Designing an antibody Fv against a MoaD/ThiS family protein

The target is a MoaD/ThiS family protein from Thermoplasmata: MIPRTGEMLNNTPASGGPESVKTMSEGGIPLKVNLPRQGREMTREMRPESLVSDLIMSLELPPDGVIVLCDGVPVPLDTPLSEIKGNTVDVIDVASGG

The starting Fv, numbered sequentially along each chain: VH: QVQLVQSGAELKKPGSSVKVSCKASGYSFTYGAINWVKQAPGQGLEWIGRIVSILNTIHYNQDFKDKATLTVDKSTNTAYMELSSLRSEDTAVYYCARSDYKGIDDWGQGTLVTVSS VL: DIQMTQSPSTLSASVGDRVTITCKASENIYYDLSWYQQKPGKAPKLLIYGASRLQTGVPSRFSGSGSGTDFTLTISSLQPDDFATYYCGQDYNNTWTFGQGTKVEVK

Backbone model:
């Protein structure tokens, strides 16, 4: 939903409002991001040329600390978001996640 | 090099069930989703559902949620689709197909299921 | 569900022709559109993903364009191997739907 106060450095309504989502949709892609281990779900609006690594950085996560999955397939960090099918990715922590 | 090999053609009577297999090789079966797609004679493509092993999730097209059951046997690297209560409109070629982050990129050869009285 | 409408349903063409097939989505799917080729008795084959990205091994005479709701597959110079049925497909909403298909047949 609309950025909550808990979205640290992304609290700023980076394209987050209803109108900004519509405005950005001509050049931006809304992407649902699941963090299953944290039980969290959020949306990020990113330009189609933005990379998976850019998405991870917008979540304030280290790229070395997560795996991004689309339908269970790891997505390379240098993949443009416009090349990813669907509107949803799962971000899995690789830390002590044993 | 991904290969999906499906079980052979089936001739079934109305009211029966059928289980189509799809054996994968050339990739780790735990990565990616196995989709099932119906193509009735002379018709287009209709998605039935997918199973995502690493996430332990199954997604069904609502039109098939009471018709199809998707499973995976990881020990044999084989996906299955069971169709229940077969009727003549279930006559079709059924494909299994792997999808990754790009889309559906590897298809099995198809299994013809014919339902006739 | 997101409906995908292809046009035309059937297209007669000769080798060397430029072929254009359109696909319209009932709602904004951004760039999440794929194109598939299918020959009789064979499984579909992925040609284009992400609206415009060419899949490995697909000849460069195939191209895709569009975003949002309107998409186009173009074959710049039709070859004998290109007579087939073409489908667009999307799963932006995590539910695959496909267009009804466009049969490209010899004139």
């Amino acid at each position: 939903m609309i950025p909550r106060t808990g979205e640290m450095l992304n609290n700023t309504p980076a394209s987050g409002g209803p109108e900004s989502v519509k405005t950005m949709s001509e050049g931006g892609i809304p992407l649902k991001v699941n963090l299953p281990r944290q039980g969290r779900e959020m949306t990020r609006e990113m330009r189609p040329e933005s990379l998976v690594s850019d998405l991870i950085m917008s979540l304030e996560l280290p790229p070395d600390g997560v795996i991004v999955l689309c339908d269970g397939v790891p997505v390379p960090l240098d993949t443009p978001l416009s090349e990813i099918k669907g509107n949803t990715v799962d971000v899995i922590d690789v830390a002590s996640g044993g | 090099q991904v290969q999906l090999v499906q079980s052979g053609a089936e001739l079934k009577k109305p009211g029966s069930s059928v289980k189509v297999s799809c054996k994968a090789s050339g990739y780790s079966f735990t990565y990616g989703a196995i989709n099932w797609v119906k193509q009735a004679p002379g018709q287009g493509l209709e998605w039935i559902g997918r199973i995502v092993s690493i996430l332990n999730t199954i997604h069904y097209n609502q039109d098939f949620k009471d018709k199809a059951t998707l499973t995976v046997d990881k020990s044999t690297n084989t996906a299955y689709m069971e169709l229940s209560s077969l009727r003549s409109e279930d006559t079709a070629v059924y494909y299994c197909a792997r999808s990754d982050y790009k889309g559906i990129d590897d298809w099995g050869q198809g299994t013809l299921v014919t339902v006739s009285s | 569900d997101i409906q995908m409408t292809q046009s035309p349903s059937t297209l007669s063409a000769s080798v060397g022709d430029r072929v254009t097939i359109t696909c319209k989505a009932s709602e904004n799917i951004y760039y999440d559109l794929s194109w598939y080729q299918q020959k009789p008795g064979k499984a579909p084959k992925l040609l284009i993903y992400g609206a415009s990205r060419l899949q490995t091994g697909v000849p460069s005479r195939f191209s895709g364009s569009g975003s949002g709701t309107d998409f186009t597959l173009t074959i710049s110079s039709l070859q004998p191997d290109d007579f087939a049925t073409y489908y667009c497909g999307q799963d932006y909403n995590n539910t695959w739907t496909f267009g009804q298909g466009t049969k490209v047949e010899v004139k």

All structures and outcomes here are computed, not measured, and every effect comes from comparing predicted interfaces.

1. Q: Heavy-chain R50, in CDR-H2, packs against target D71 and forms a salt bridge with it, while lying near the like-charged target K85. What does R50→K do? A: The mutant ranks better and becomes the incumbent. Lysine keeps those contacts, but the pose shifts. Heavy-chain A33 and S99 gain hydrogen bonds to D71 and heavy-chain L55 meets target D90, while light-chain N94 loses its bonds to target N87 and T88. The slimmer cation probably lets neighbouring groups close around D71.

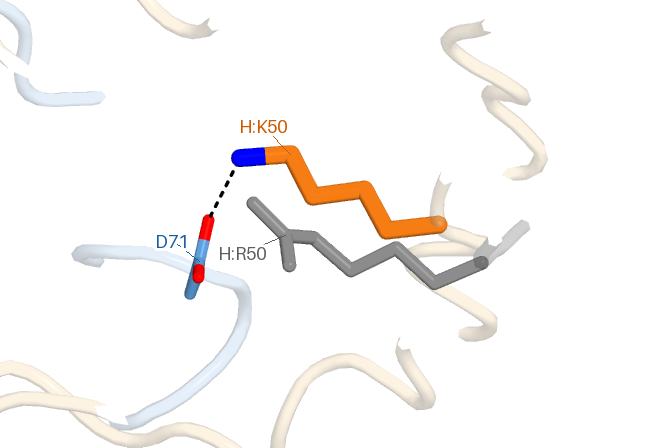
Heavy-chain R50→K beside target D71, with the old side chain gray, the new one orange and target residues blue. Here and below, any dashes link polar atoms that lie close in one sampled model; the text follows the consensus of the predictions, so the two can differ.

2. Q: In CDR-H3, heavy-chain D100 rests on target V73 and G103 grazes target K85. How does D100→L/G103→L fare? A: It ranks far worse, so the incumbent stays. The Fv adopts a different pose, with the L100 backbone bonding to target E60 and L103 against target R40. Two leucines may crowd the loop out of its site, though their effects cannot be separated.

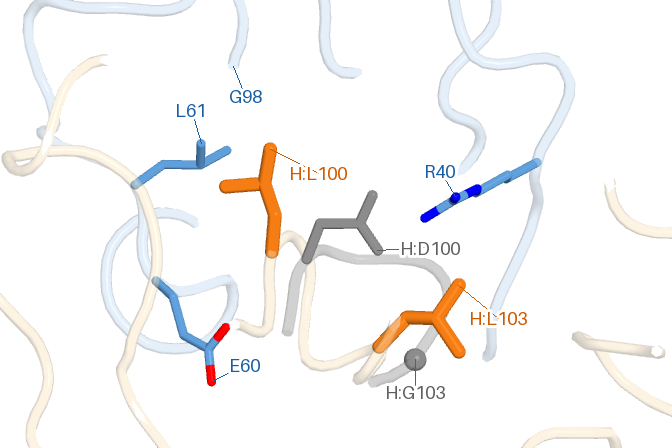
Heavy-chain D100→L/G103→L with target R40, E60 and L61.

3. Q: Light-chain L33 has no stable contact with the target, and light-chain Y49, in the framework, lies against target E83. What follows from L33→F/Y49→W? A: The predicted effect is strongly negative, and both replacements are dropped. The mutant cannot be placed reliably on the target. Either larger ring might distort the support beneath the light-chain loops, but there are no dependable contacts to show it.

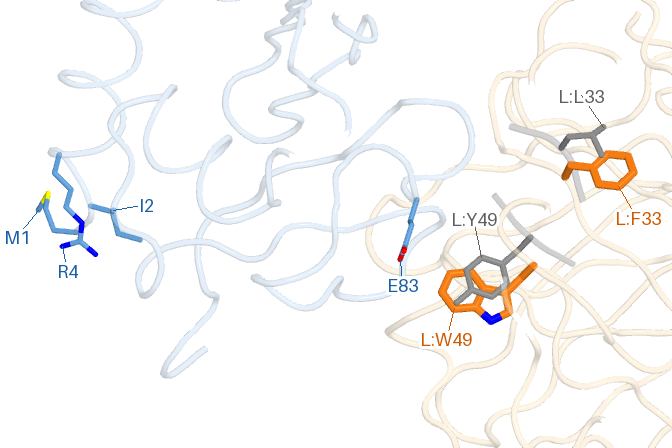
Light-chain L33→F/Y49→W with target M1, I2, R4 and E83.

4. Q: Light-chain Y30, in CDR-L1, covers target I29 and P30. What happens with Y30→T? A: This mutant ranks far below the incumbent. Threonine still touches I29 and adds a hydrogen bond to target N87, but no longer reaches P30. The pose shifts, and light-chain Y92 and N93 each lose a hydrogen bond to N87. A broad ring suits an isoleucine and proline surface, and it probably also helps hold CDR-L3 in position.

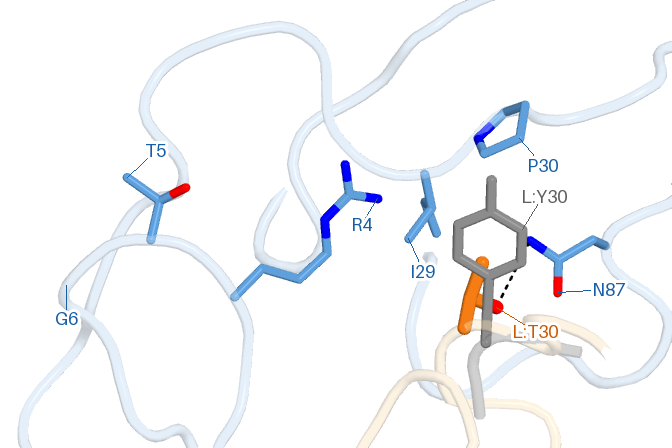
Light-chain Y30→T with target I29, P30 and N87.

5. Q: Heavy-chain V52 sits against target D71, while light-chain Y92 packs on target N87 and hydrogen-bonds to it through the backbone. Where does heavy-chain V52→Y/light-chain Y92→Q rank? A: Far worse, and the incumbent is kept. No convincing pose emerges. Tyrosine may be too large for the space beside D71, or glutamine may support the N87 contact poorly; the pair does not tell us which.

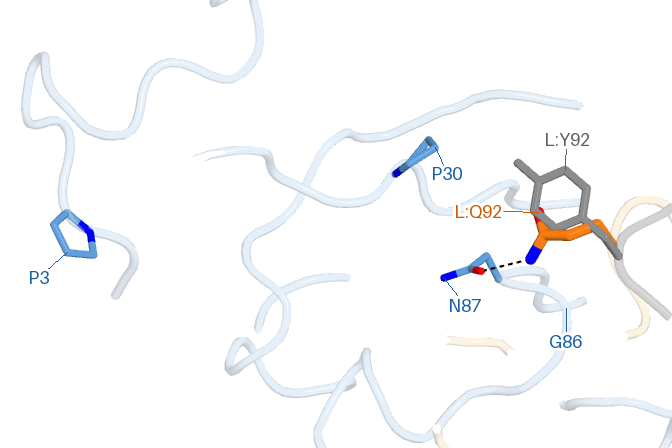
Light-chain Y92→Q with target P30, G86 and N87.

6. Q: Light-chain D91, in CDR-L3, makes a salt bridge with target K85 and a hydrogen bond to the backbone of target G86, although it is also near the acidic target D71. What is the effect of D91→N? A: The predicted effect is large and negative, so aspartate stays. Asparagine still lies against K85, but both polar links disappear. The pose shifts, and light-chain N93 lets go of target N87. Since the two side chains are nearly the same size, the charge is probably what matters, outweighing any repulsion from D71.

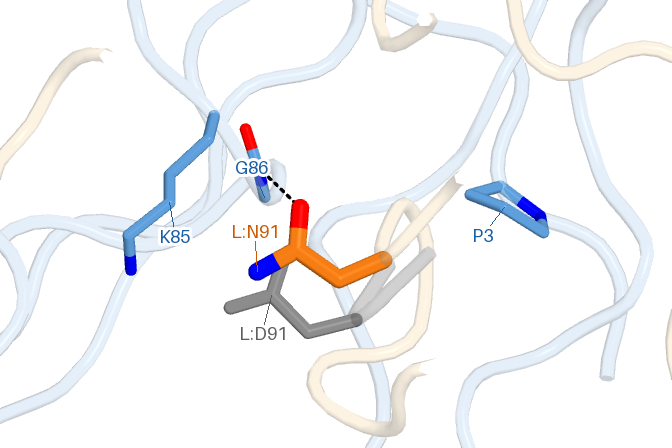
Light-chain D91→N with target K85 and G86.

7. Q: Light-chain Y30 lies across target I29 and P30, and light-chain N93 hydrogen-bonds to target N87. How does Y30→S/N93→S compare? A: It ranks far worse and is set aside. S30 only brushes I29, and S93 hardly reaches N87. Both serines seem too short for these contacts. The result agrees with the threonine mutant at position 30, though the share due to N93→S is unknown.

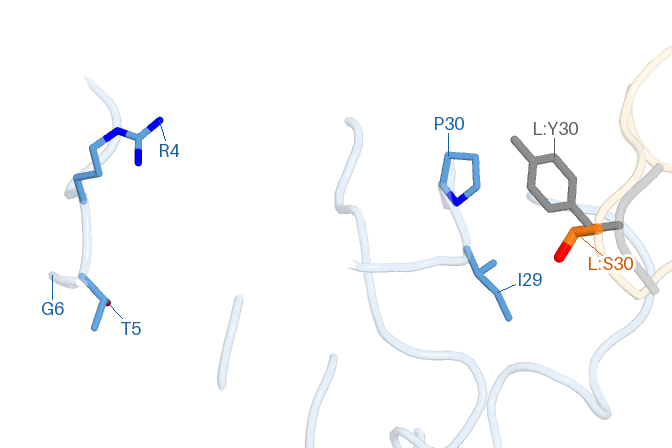
Light-chain Y30→S with target I29 and P30.

8. Q: Heavy-chain L55 contacts target D90, and light-chain Y31 lightly touches target M1, I2, P3 and S82. What comes of heavy-chain L55→W/light-chain Y31→V? A: The incumbent holds, as the mutant ranks far worse. W55 packs against target P36 and I92 and hydrogen-bonds to D90, V31 rests on S82, and heavy-chain Y31 gains target G72 and P74. However, heavy-chain I54 leaves G72, light-chain D91 loses its bond to target G86, and light-chain W96 comes off target K85. The gains at the rim apparently cost more valuable contacts at the centre.

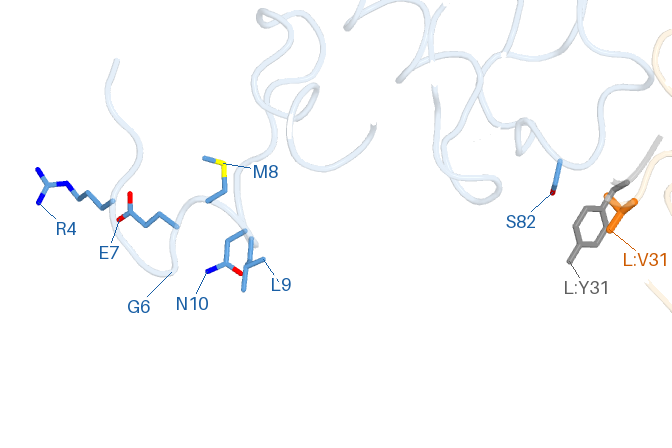
Light-chain Y31→V with target S82 and nearby residues including R4 and M8.

9. Q: Light-chain D32 touches target M1 and K85 and hydrogen-bonds to the backbone of target G86, while light-chain R53 forms a salt bridge with target E83. What does D32→S/R53→N bring? A: A strongly negative predicted effect, leaving the incumbent in place. The Fv settles in another pose, where S32 and N53 bond to the backbones of target E41 and Q38, respectively. Removing two charges that complement K85 and E83 probably leaves too little to favor the original site.

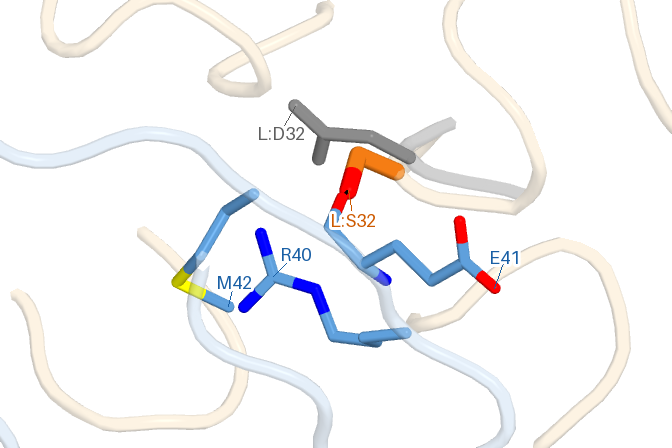
Light-chain D32→S with target R40, E41 and M42.

10. Q: Heavy-chain R98 only skims target V73, and light-chain Y92 meets target N87 through packing and backbone hydrogen bonds. How does heavy-chain R98→F/light-chain Y92→N turn out? A: It ranks far worse and is discarded. The prediction yields no trustworthy pose. Both mutants that replace Y92 behave this way, hinting that its ring matters, but each carries a second replacement. Here, losing the arginine at the base of CDR-H3 could also reshape that loop.

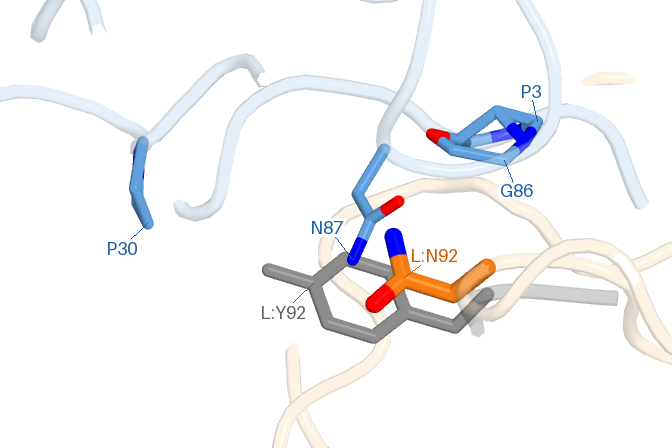
Light-chain Y92→N with target P30, G86 and N87.

11. Q: Heavy-chain Y101 packs against target C70, V75 and P76 and shares a backbone hydrogen bond with target K85, which heavy-chain G103 just touches. What results from Y101→L/G103→I? A: The mutant falls far behind the incumbent. In a different pose, L101 lies among target L35, Q38, M42 and L61, with I103 against target R40 and M42. Leucine may fill the tyrosine's nonpolar site poorly. Bulk at 103 is another suspect, since the mutant with leucine there also changes pose.

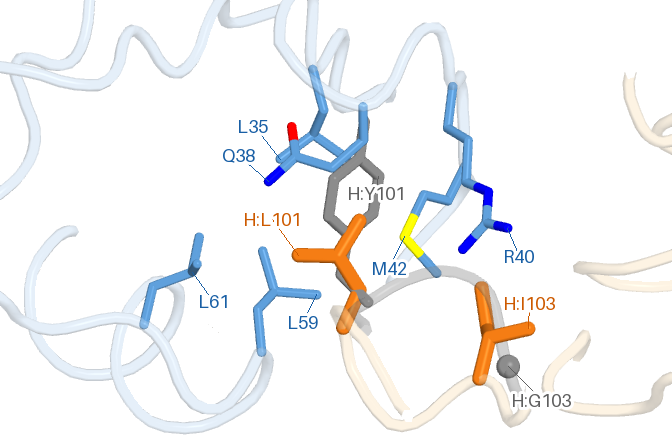
Heavy-chain Y101→L/G103→I with target L35, Q38, R40, M42 and L61.

12. Q: Heavy-chain D100 contacts target V73, and light-chain D32 contacts target M1, K85 and the G86 backbone. How does heavy-chain D100→Y/light-chain D32→I do? A: The predicted effect is strongly negative, and neither replacement is kept. The pose is too uncertain to interpret. Isoleucine cannot make the side-chain hydrogen bond to G86 or complement K85, which is a plausible cause, but the larger residue at 100 could contribute too.

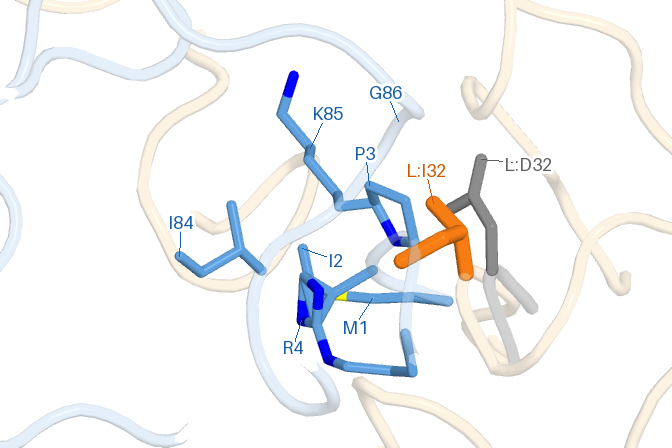
Light-chain D32→I with target I84, K85 and G86.

13. Q: Heavy-chain K50 pairs with target D71, and light-chain Y49 rests against target E83. What happens with heavy-chain K50→R/light-chain Y49→D? A: It ranks far worse, so the incumbent is unchanged. No reliable pose is found. Arginine at 50 is compatible with a pose in the starting design, so suspicion falls mainly on D49, which would put a negative charge beside E83.

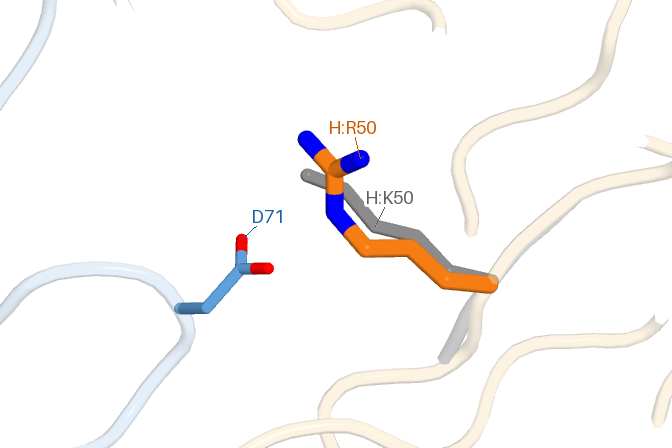
Heavy-chain K50→R with target D71.

14. Q: Heavy-chain I54 packs against target G72, and heavy-chain K102 makes only glancing contact with target E83 and K85. Where does I54→L/K102→R rank? A: It ranks better, and both replacements pass into the new incumbent. L54 keeps G72 and also reaches target L69, while R102 stays as peripheral as the lysine. Leucine branches farther from the backbone than isoleucine, which may allow the added nonpolar contact. That is the visible gain, although neither replacement is tested alone.

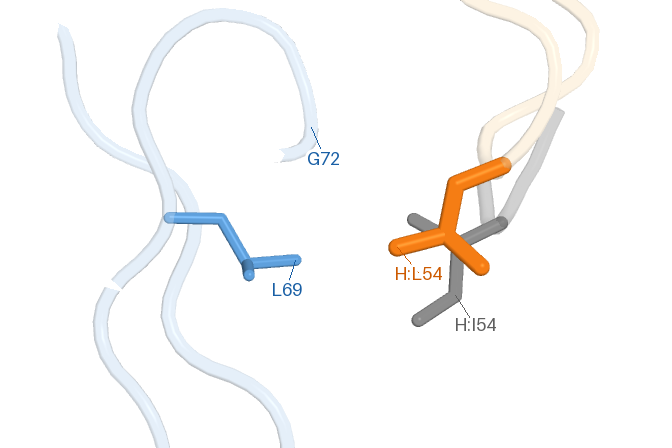
Heavy-chain I54→L with target L69 and G72.

15. Q: Heavy-chain T30, in CDR-H1, makes no lasting contact with the target, and heavy-chain G103 grazes target K85. What does T30→D/G103→A do? A: The predicted effect is positive, and this mutant takes over as the incumbent. D30 brushes target G72, A103 still only grazes K85, and heavy-chain A33 loses its backbone hydrogen bond to target D71. These contacts do not explain the improvement. Alanine might steady CDR-H3 without the bulk of leucine or isoleucine, but the benefit could equally come from D30.

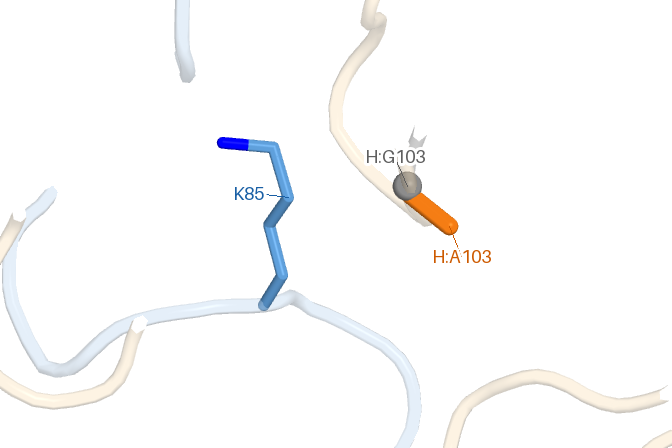
Heavy-chain G103→A with target K85.

16. Q: Heavy-chain K50 still forms its salt bridge with target D71, close to target K85. What is the effect of K50→R on its own? A: The mutant ranks worse, and lysine stays. Arginine keeps the salt bridge, but D71 loses its hydrogen bonds to heavy-chain G32 and S99 and its packing with heavy-chain A33. Light-chain D91 also comes close to the like-charged D71. As in the first mutant, the smaller head of lysine seems to leave room for more partners around D71.

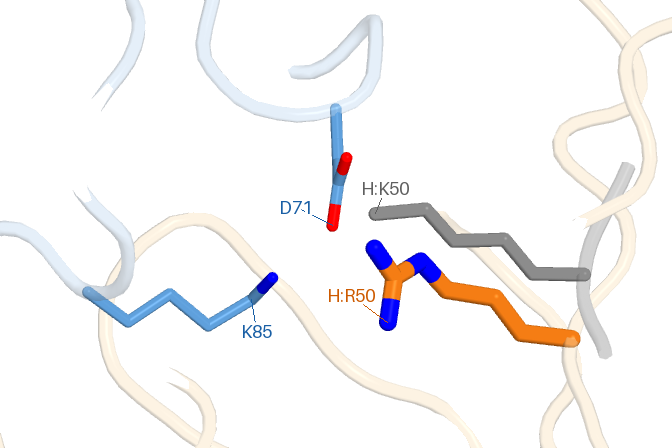
Heavy-chain K50→R with target D71 and K85.

The best design carries heavy-chain T30→D/R50→K/I54→L/K102→R/G103→A and the original light chain. It ranks far better than the start, and its interface is predicted with confidence.

Its sequence is: VH: QVQLVQSGAELKKPGSSVKVSCKASGYSFDYGAINWVKQAPGQGLEWIGKIVSLLNTIHYNQDFKDKATLTVDKSTNTAYMELSSLRSEDTAVYYCARSDYRAIDDWGQGTLVTVSS VL: DIQMTQSPSTLSASVGDRVTITCKASENIYYDLSWYQQKPGKAPKLLIYGASRLQTGVPSRFSGSGSGTDFTLTISSLQPDDFATYYCGQDYNNTWTFGQGTKVEVK

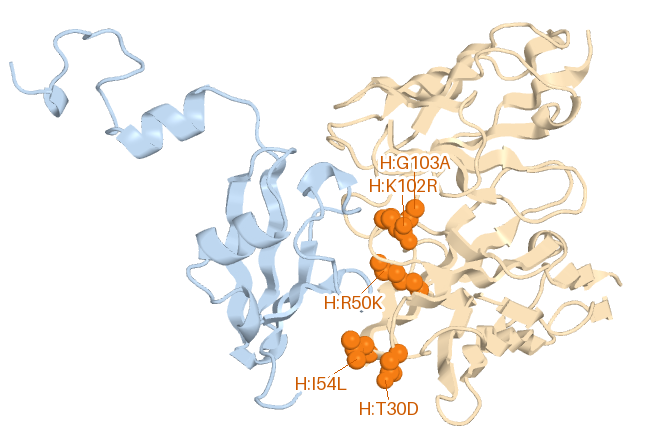
The whole final complex, with the target pale blue, the binder pale orange and side chains that differ from the start as orange spheres.

What does this target want from a binder? The predictions favor charged partners for target D71 and K85. D71 is best served by lysine at heavy-chain 50, with hydrogen bonds from heavy-chain G32 and S99 and packing from heavy-chain A33 and V52. K85 calls for a negative charge at light-chain 91, where aspartate also bonds to the target G86 backbone. Light-chain D32 and W96 flank K85, and light-chain R53 pairs with target E83.

Around these charges, the predictions favor an aromatic ring at light-chain 30 over target I29 and P30. With support only from paired replacements, they also favor heavy-chain Y101 on target C70, V75 and P76, light-chain Y92 and N93 at target N87, and heavy-chain L54 on target L69 and G72.

The clearest things to avoid are neutralizing light-chain D91, shrinking light-chain Y30 and restoring arginine at heavy-chain 50. More tentatively, the predictions disfavor bulky residues at heavy-chain 100 and 103, an acid facing target E83, and added rim contacts that loosen the hold on target K85 and G86.